Mutating a Helical Minibinder Against a DUF507 Protein

The binder covers a largely helical surface of a DUF507 domain-containing protein from Candidatus Moranbacteria, where hydrophobic side chains lie among charged ones beside a short loop. All structures and outcomes described here are computed, and none comes from an experiment.

Target sequence: MKQADIKKSLLEELGLSGIPKEKQEQLVVKMTEVLLKRIFLETVNKLDEKNREEYAKMIENNPTPEELDEFLSSRINNYDEMINTIIENFKEEMKKKTENVN

Starting binder sequence: MSDDEEDIDEIIRMAREAILKALKEGTDVSEVIKFFLEVLLEVLARTKDKKILKKVLRYILMTALFVMSIMFFKKLKKKEKRRKRKKKGKKD

Predicted starting complex, target first:
């Protein structure tokens, strides 16, 4: 399967295939940034003051992605569910916005 | 484990190092995200295994959270140092 075919399929699922190609890339990058910022802000919100202090110390020591994942998953109840909920809500918002433009 | 899976792990490792280096040099967040998307597309072209894709996506997410955390806490540290200097100068 070619990368171009994969890109086309992803754009169609997100409801962006009808937009000019130049704007498609800009929108995908922007949408990804918004999604990641939402996950980041909620992650910080779910850490109490003590865990935020420990988190800050760990960040200073350049943790691996695996170390970071273990810390957040162990200190935030149902962290995977939180992430999945944010992603699903975001996907629904994007579908509604593209439908309203049409 | 296939040779494609070992190649994918190596690509992910190299991408992480390149991203961390670029962030130390002040690379724009949008360019980092474009690079993540390119890595994801390369992995999708090499494998159809959903377990590997899930691992790659999780790895990218954690790397992005790390990047945003560095920027966030650097900002807080600068504000804390300025407050401490003002407090010390006020006492003197």
């Amino acid at each position: 399967m070619k990368q171009a075919d994969i890109k086309k399929s992803l754009l169609e699922e997100l409801g962006l295939s009808g937009i000019p190609k130049e704007k498609q890339e800009q929108l995908v990058v922007k949408m990804t940034e918004v999604l990641l910022k939402r996950i980041f802000l909620e992650t910080v919100n779910k850490l109490d003051e003590k865990n935020r202090e420990e988190y800050a110390k760990m960040i200073e020591n350049n943790p691996t992605p695996e170390e970071l994942d273990e810390f957040l998953s162990s200190r935030i109840n149902n962290y995977d569910e939180m992430i999945n909920t944010i992603i699903e809500n975001f996907k629904e918002e994007m579908k509604k916005k593209t439908e309203n433009v049409n | 484990m296939s040779d494609d899976e070992e190649d994918i792990d190596e690509i992910i490792r190299m991408a992480r190092e390149a991203i961390l280096k670029a962030l130390k040099e002040g690379t724009d967040v949008s360019e980092v995200i474009k690079f993540f998307l390119e890595v994801l597309l390369e992995v999708l072209a090499r494998t159809k295994d959903k377990k590997i894709l899930k691992k790659v996506l999780r790895y990218i997410l954690m790397t992005a959270l790390f990047v945003m955390s560095i920027m966030f806490f650097k900002k807080l540290k600068k504000k804390e140092k300025r407050r401490k200097r003002k407090k010390k100068g006020k006492k003197d």

The binder's second and third helices supply most of the contacts. Each design is made from, and compared with, the template, meaning the best design so far. Mutations always refer to the binder.

1. R16→V and L65→M. In helix 1, R16 hydrogen-bonds to the backbone of target P63 and rests against P65; in helix 3, L65 meets target I39 and F40. Predicted binding is essentially unchanged, and the template stays. M65 keeps leucine's partners, while V16 has no steady contact, suggesting that the arginine is dispensable here.

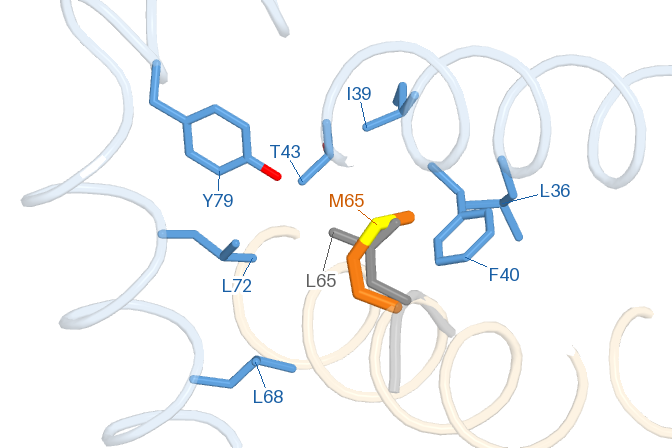
L65→M near target I39 and F40, with the old side chain gray, the new one orange and target residues blue. The close-ups each come from a single predicted structure, whose polar contacts are dashed; the text goes by what most predictions agree on, which may be fewer bonds.

2. L41→Q. This helix 2 leucine lies against target Q3, I6 and K7. The predicted effect is neutral, so the mutation is dropped. Q41 only grazes K7, and binder E42 loses its hydrogen bond to Q3. Binder L44 now reaches Q3, which may compensate.

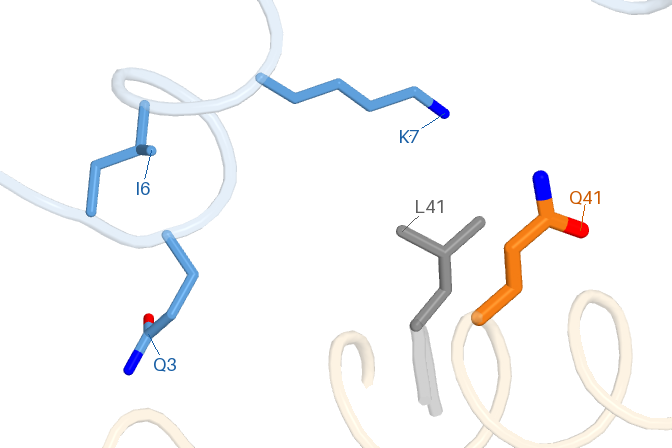
L41→Q beside target Q3, I6 and K7.

3. Y59→K and F72→E. These helix 3 aromatics touch target P65 and F40, respectively. The design is predicted to bind more tightly and becomes the template. K59 forms a salt bridge with target E66, and E72 still lies against F40, now joined by binder S69 and F73. Charge pairing is a plausible reason, although neither mutation is tested alone.

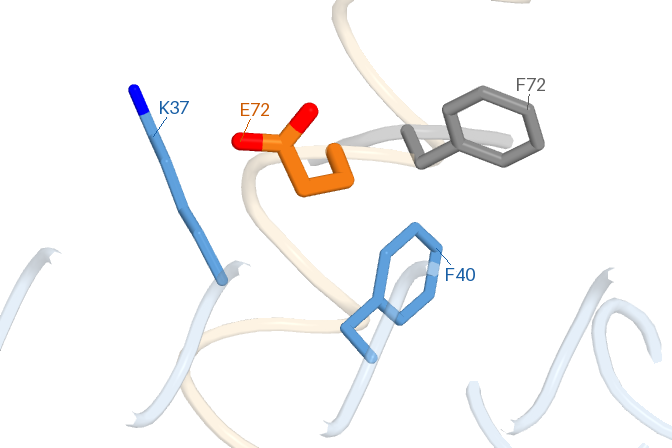
F72→E beside target K37 and F40.

4. A45→G and S69→L. A45, in helix 2, skims target M1, Q3 and I6. S69, in helix 3, sits against target F40, Y55 and I59 and hydrogen-bonds to Y55. The result is a large predicted loss, and the pair is rejected. No reliable bound arrangement emerges, so new contacts cannot be assigned. Leucine cannot make serine's hydrogen bond and may crowd the site, while glycine could loosen helix 2.

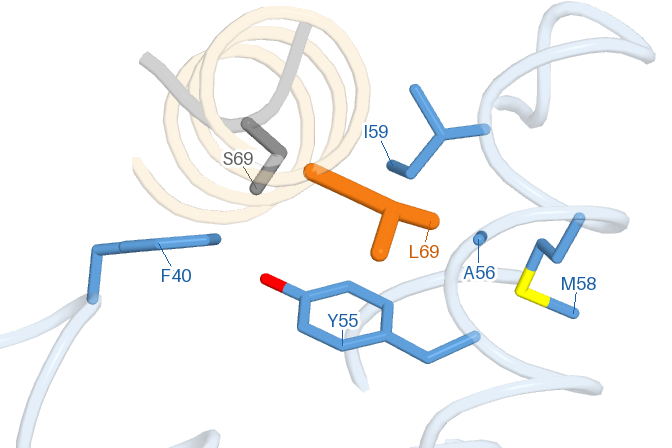
S69→L laid onto the template's pose, among target F40, Y55, A56, M58 and I59.

5. I33→L and K34→Q. In helix 2, I33 contacts target V29, T32 and E33, while K34 lightly touches target E25 and V29. This design is predicted to bind more weakly and is set aside. L33 retains only E33, Q34 settles against V29, and binder M68 shifts from target F40 toward E33. Isoleucine's branching may fit better here, though removing a positive charge near E25 could also matter.

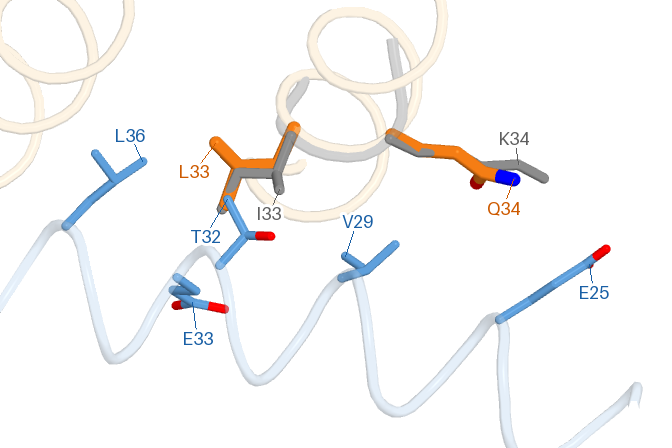
I33→L and K34→Q facing target E25, V29, T32 and E33.

6. A45→T and L65→I. A45 has only glancing contact with the target's N-terminus, and L65 rests on target F40. There is no clear predicted change, and the template stands. T45 meets target Q3 and I65 meets target I39, while the hydrogen bond from binder E42 to Q3 disappears. Position 65 seems to accept several similarly sized hydrophobic residues.

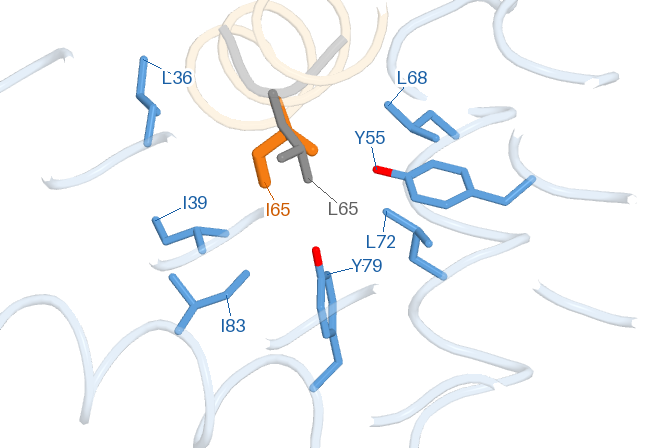
L65→I near target L36, I39 and L68.

7. L61→I and K77→R. In helix 3, L61 touches target I83, and K77 forms a salt bridge with target E60. The predicted effect is negative, so neither is kept. I61 contacts target I39 instead, R77 finds no stable partner, and binder S69 and F73 lose target F40. Either the altered packing or the missing salt bridge could be responsible.

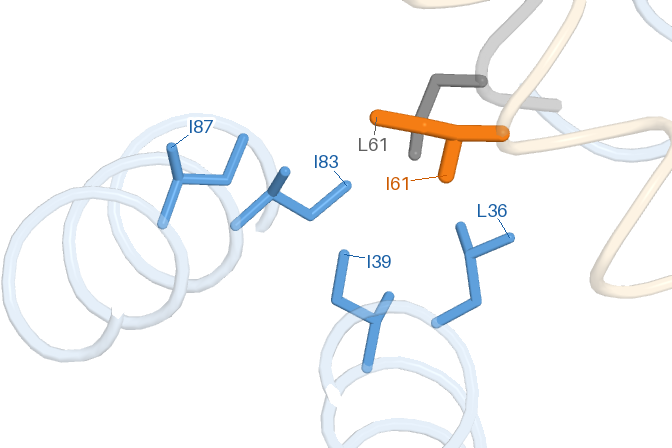
L61→I near target I39 and I83.

8. I70→P. This helix 3 isoleucine just reaches target I59. The mutation brings a predicted loss and is discarded. P70 lies against I59, but binder F73 loses that contact, M68 leaves target F40, and K77 parts from target E60. Proline lacks the backbone NH used in helical hydrogen bonding and probably distorts the helix.

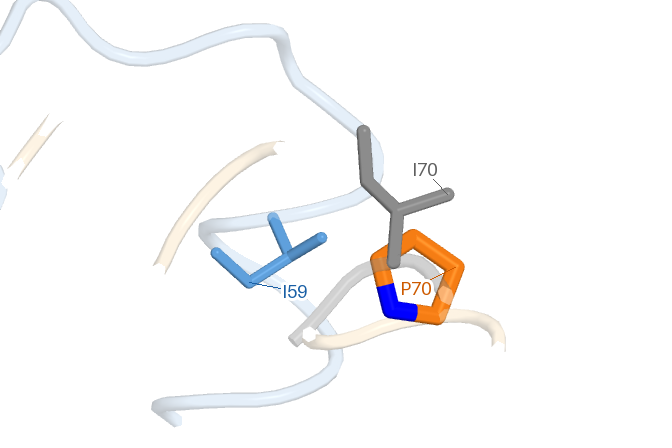
I70→P beside target I59.

9. F66→M. F66, in helix 3, contacts target I59 and the loop residues N62 and P63. A predicted gain makes this design the template. M66 keeps N62 and P63 but leaves I59, while binder L20, K48 and K59 pick up target N62, M1 and P65, respectively. Flexible methionine may let the binder settle against the loop better than a rigid ring does, although some contacts elsewhere are lost.

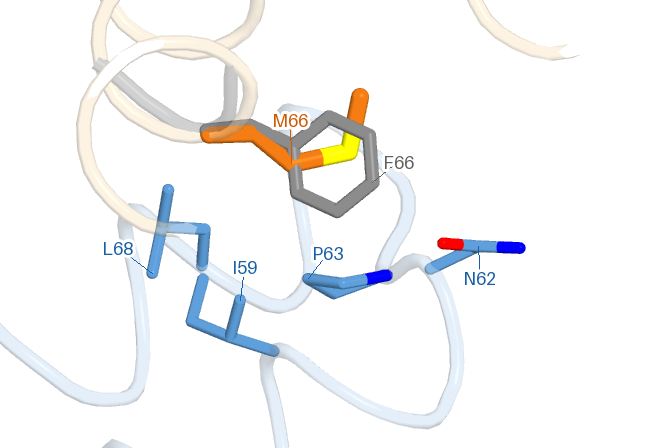
F66→M among target I59, N62, P63 and L68.

10. A45→G and M68→A. A45 brushes the target's N-terminus, and M68, in helix 3, lies along target L36 and K37. Predicted binding holds level, and the template is retained. G45 grazes target K2 and I6, and A68 keeps only L36. Glycine's acceptability here points to S69→L as the likelier cause of the loss in design 4.

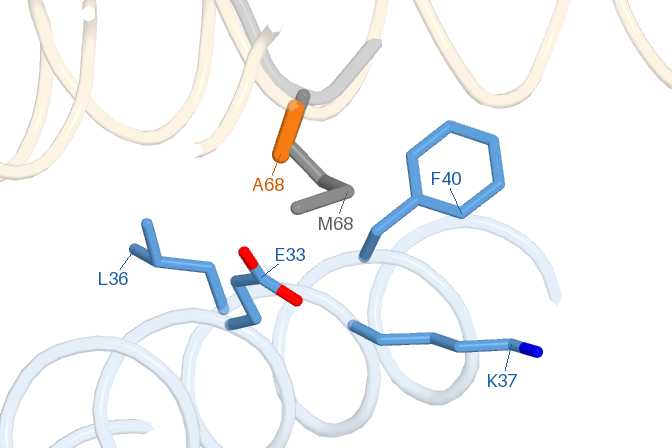
M68→A facing target E33, L36, K37 and F40.

11. V29→F and A64→G. Binder V29, in helix 2, has no persistent target contact; A64, in helix 3, touches target L36. The predicted effect is positive, and both mutations enter the template. F29 reaches target E33, G64 only skims L36, and binder F36 gains target T32. The ring may extend the interface while glycine permits a closer approach, but their contributions cannot be separated.

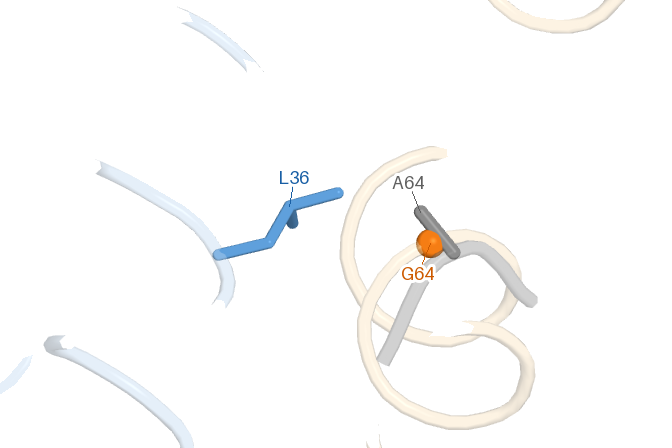
A64→G opposite target L36.

12. L41→E and L44→Q. Both helix 2 leucines contact target I6, and L41 also meets Q3. The design is predicted to bind far more weakly and is rejected. E41 forms a salt bridge with target K7 and Q44 hydrogen-bonds to the backbone of target A4, but binder F36 and L37 lose target T32. The polar bonds apparently cannot replace hydrophobic cover of I6. Since design 2 tolerates glutamine at 41, the likelier problem is the charge, the loss of L44, or losing both leucines together.

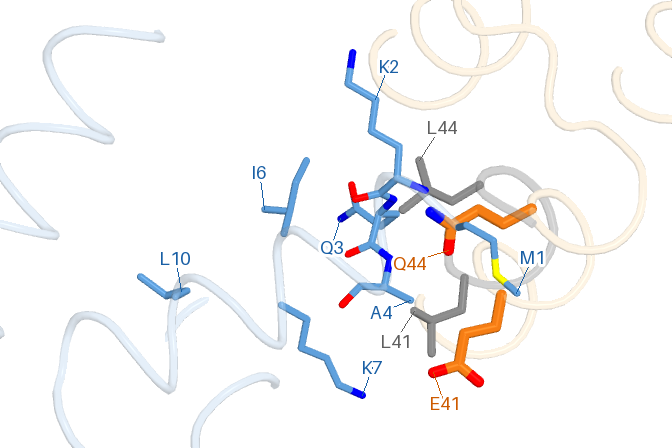
L41→E and L44→Q near target Q3, A4, I6 and K7.

13. E38→D. This helix 2 glutamate makes only marginal contact with target Q3. The prediction scarcely moves, leaving the template in place. D38 is equally peripheral and keeps the charge, which probably explains why shortening matters little.

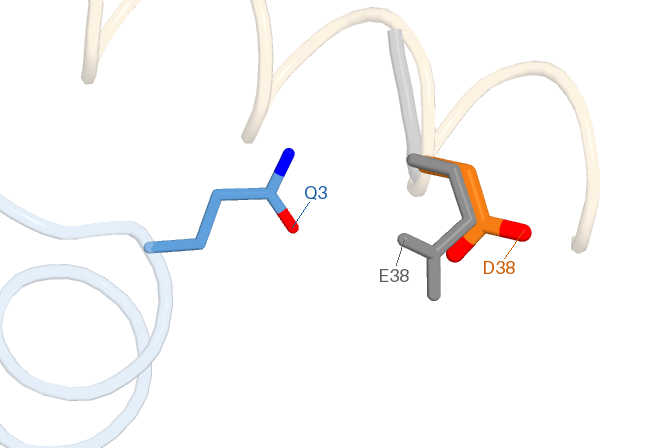
E38→D near target Q3.

14. R16→Y and F73→L. R16 now hydrogen-bonds to the backbone of target N62 and P63 and touches T64. F73, in helix 3, spans target F40, Y55, A56 and I59. The outcome is a predicted loss, and the pair is dropped. Y16 preserves arginine's contacts and adds target P65, whereas L73 loses F40 and Y55, and binder I70 loses I59. Losing the ring at 73 is the more plausible cause.

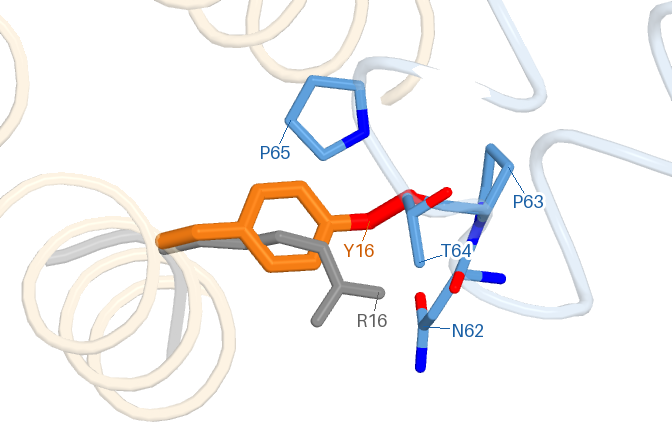
R16→Y beside target N62, P63, T64 and P65.

15. M68→A and I70→A. M68 now reaches target E33, L36, K37 and F40, while I70 rests against target I59. Binding is predicted to weaken, so the template remains. A68 retains only L36, and A70 hardly reaches I59. Design 10 tolerates M68→A, which casts suspicion on I70→A, but methionine has broader contacts in this template and both truncations may count.

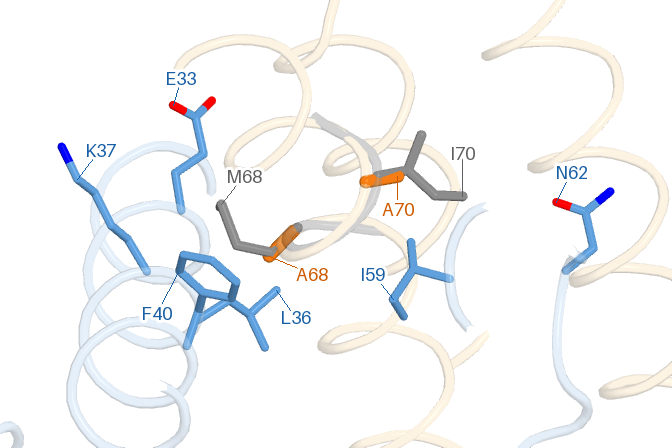
M68→A and I70→A facing target L36, K37, F40 and I59.

16. L20→I and K77→R. L20, in helix 1, touches target N62, and K77 pairs with target E60. The predicted effect is negligible, and neither is adopted. I20 keeps N62, and this time R77 preserves the salt bridge. Arginine can therefore serve here, suggesting that L61→I contributes to the loss in design 7, though the templates differ.

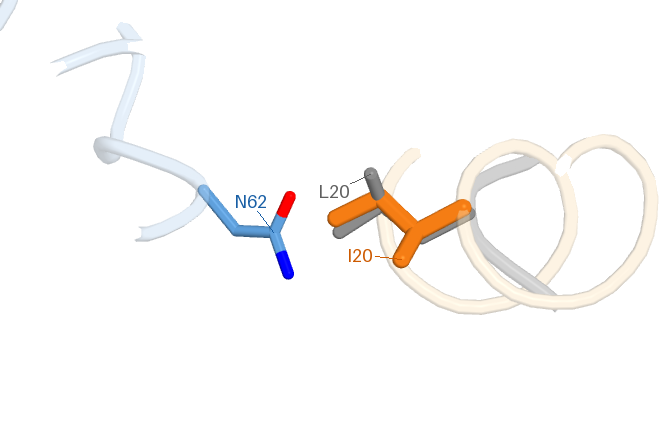
L20→I beside target N62.

The best design overall is design 11, carrying V29→F, Y59→K, A64→G, F66→M and F72→E. It is predicted to bind much more tightly than the starting binder, with a confidently modelled interface.

Final binder sequence: MSDDEEDIDEIIRMAREAILKALKEGTDFSEVIKFFLEVLLEVLARTKDKKILKKVLRKILMTGLMVMSIMEFKKLKKKEKRRKRKKKGKKD

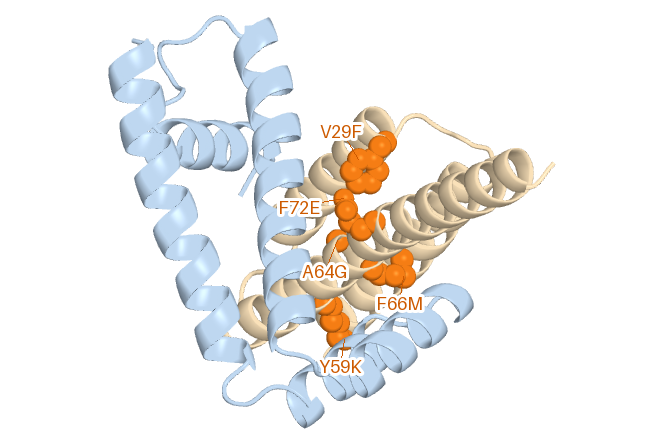
The final complex, with the target pale blue, the binder pale orange and side chains that differ from the start as orange spheres.

For this target, the predictions favor an unbroken helix 3 along the patch formed by target F40, Y55 and I59, with small, hydrogen-bonding serine at binder position 69, isoleucine at 70 and an aromatic ring at 73. They favor methionine over phenylalanine at 66 and retaining leucine at 61, whereas 65 accepts leucine, isoleucine or methionine. In helix 2, they favor I33 against target V29 and T32 and hydrophobic cover of target I6 from 41 and 44. F29 with G64, and K59 with E72, are supported only as pairs. Around the edge, binder K34, R58, K59 and K77 complement target E25, D69, E66 and E60, respectively. The predictions argue against bulk at 69, proline at 70, shrinking 68 and 70 together, and making both 41 and 44 polar.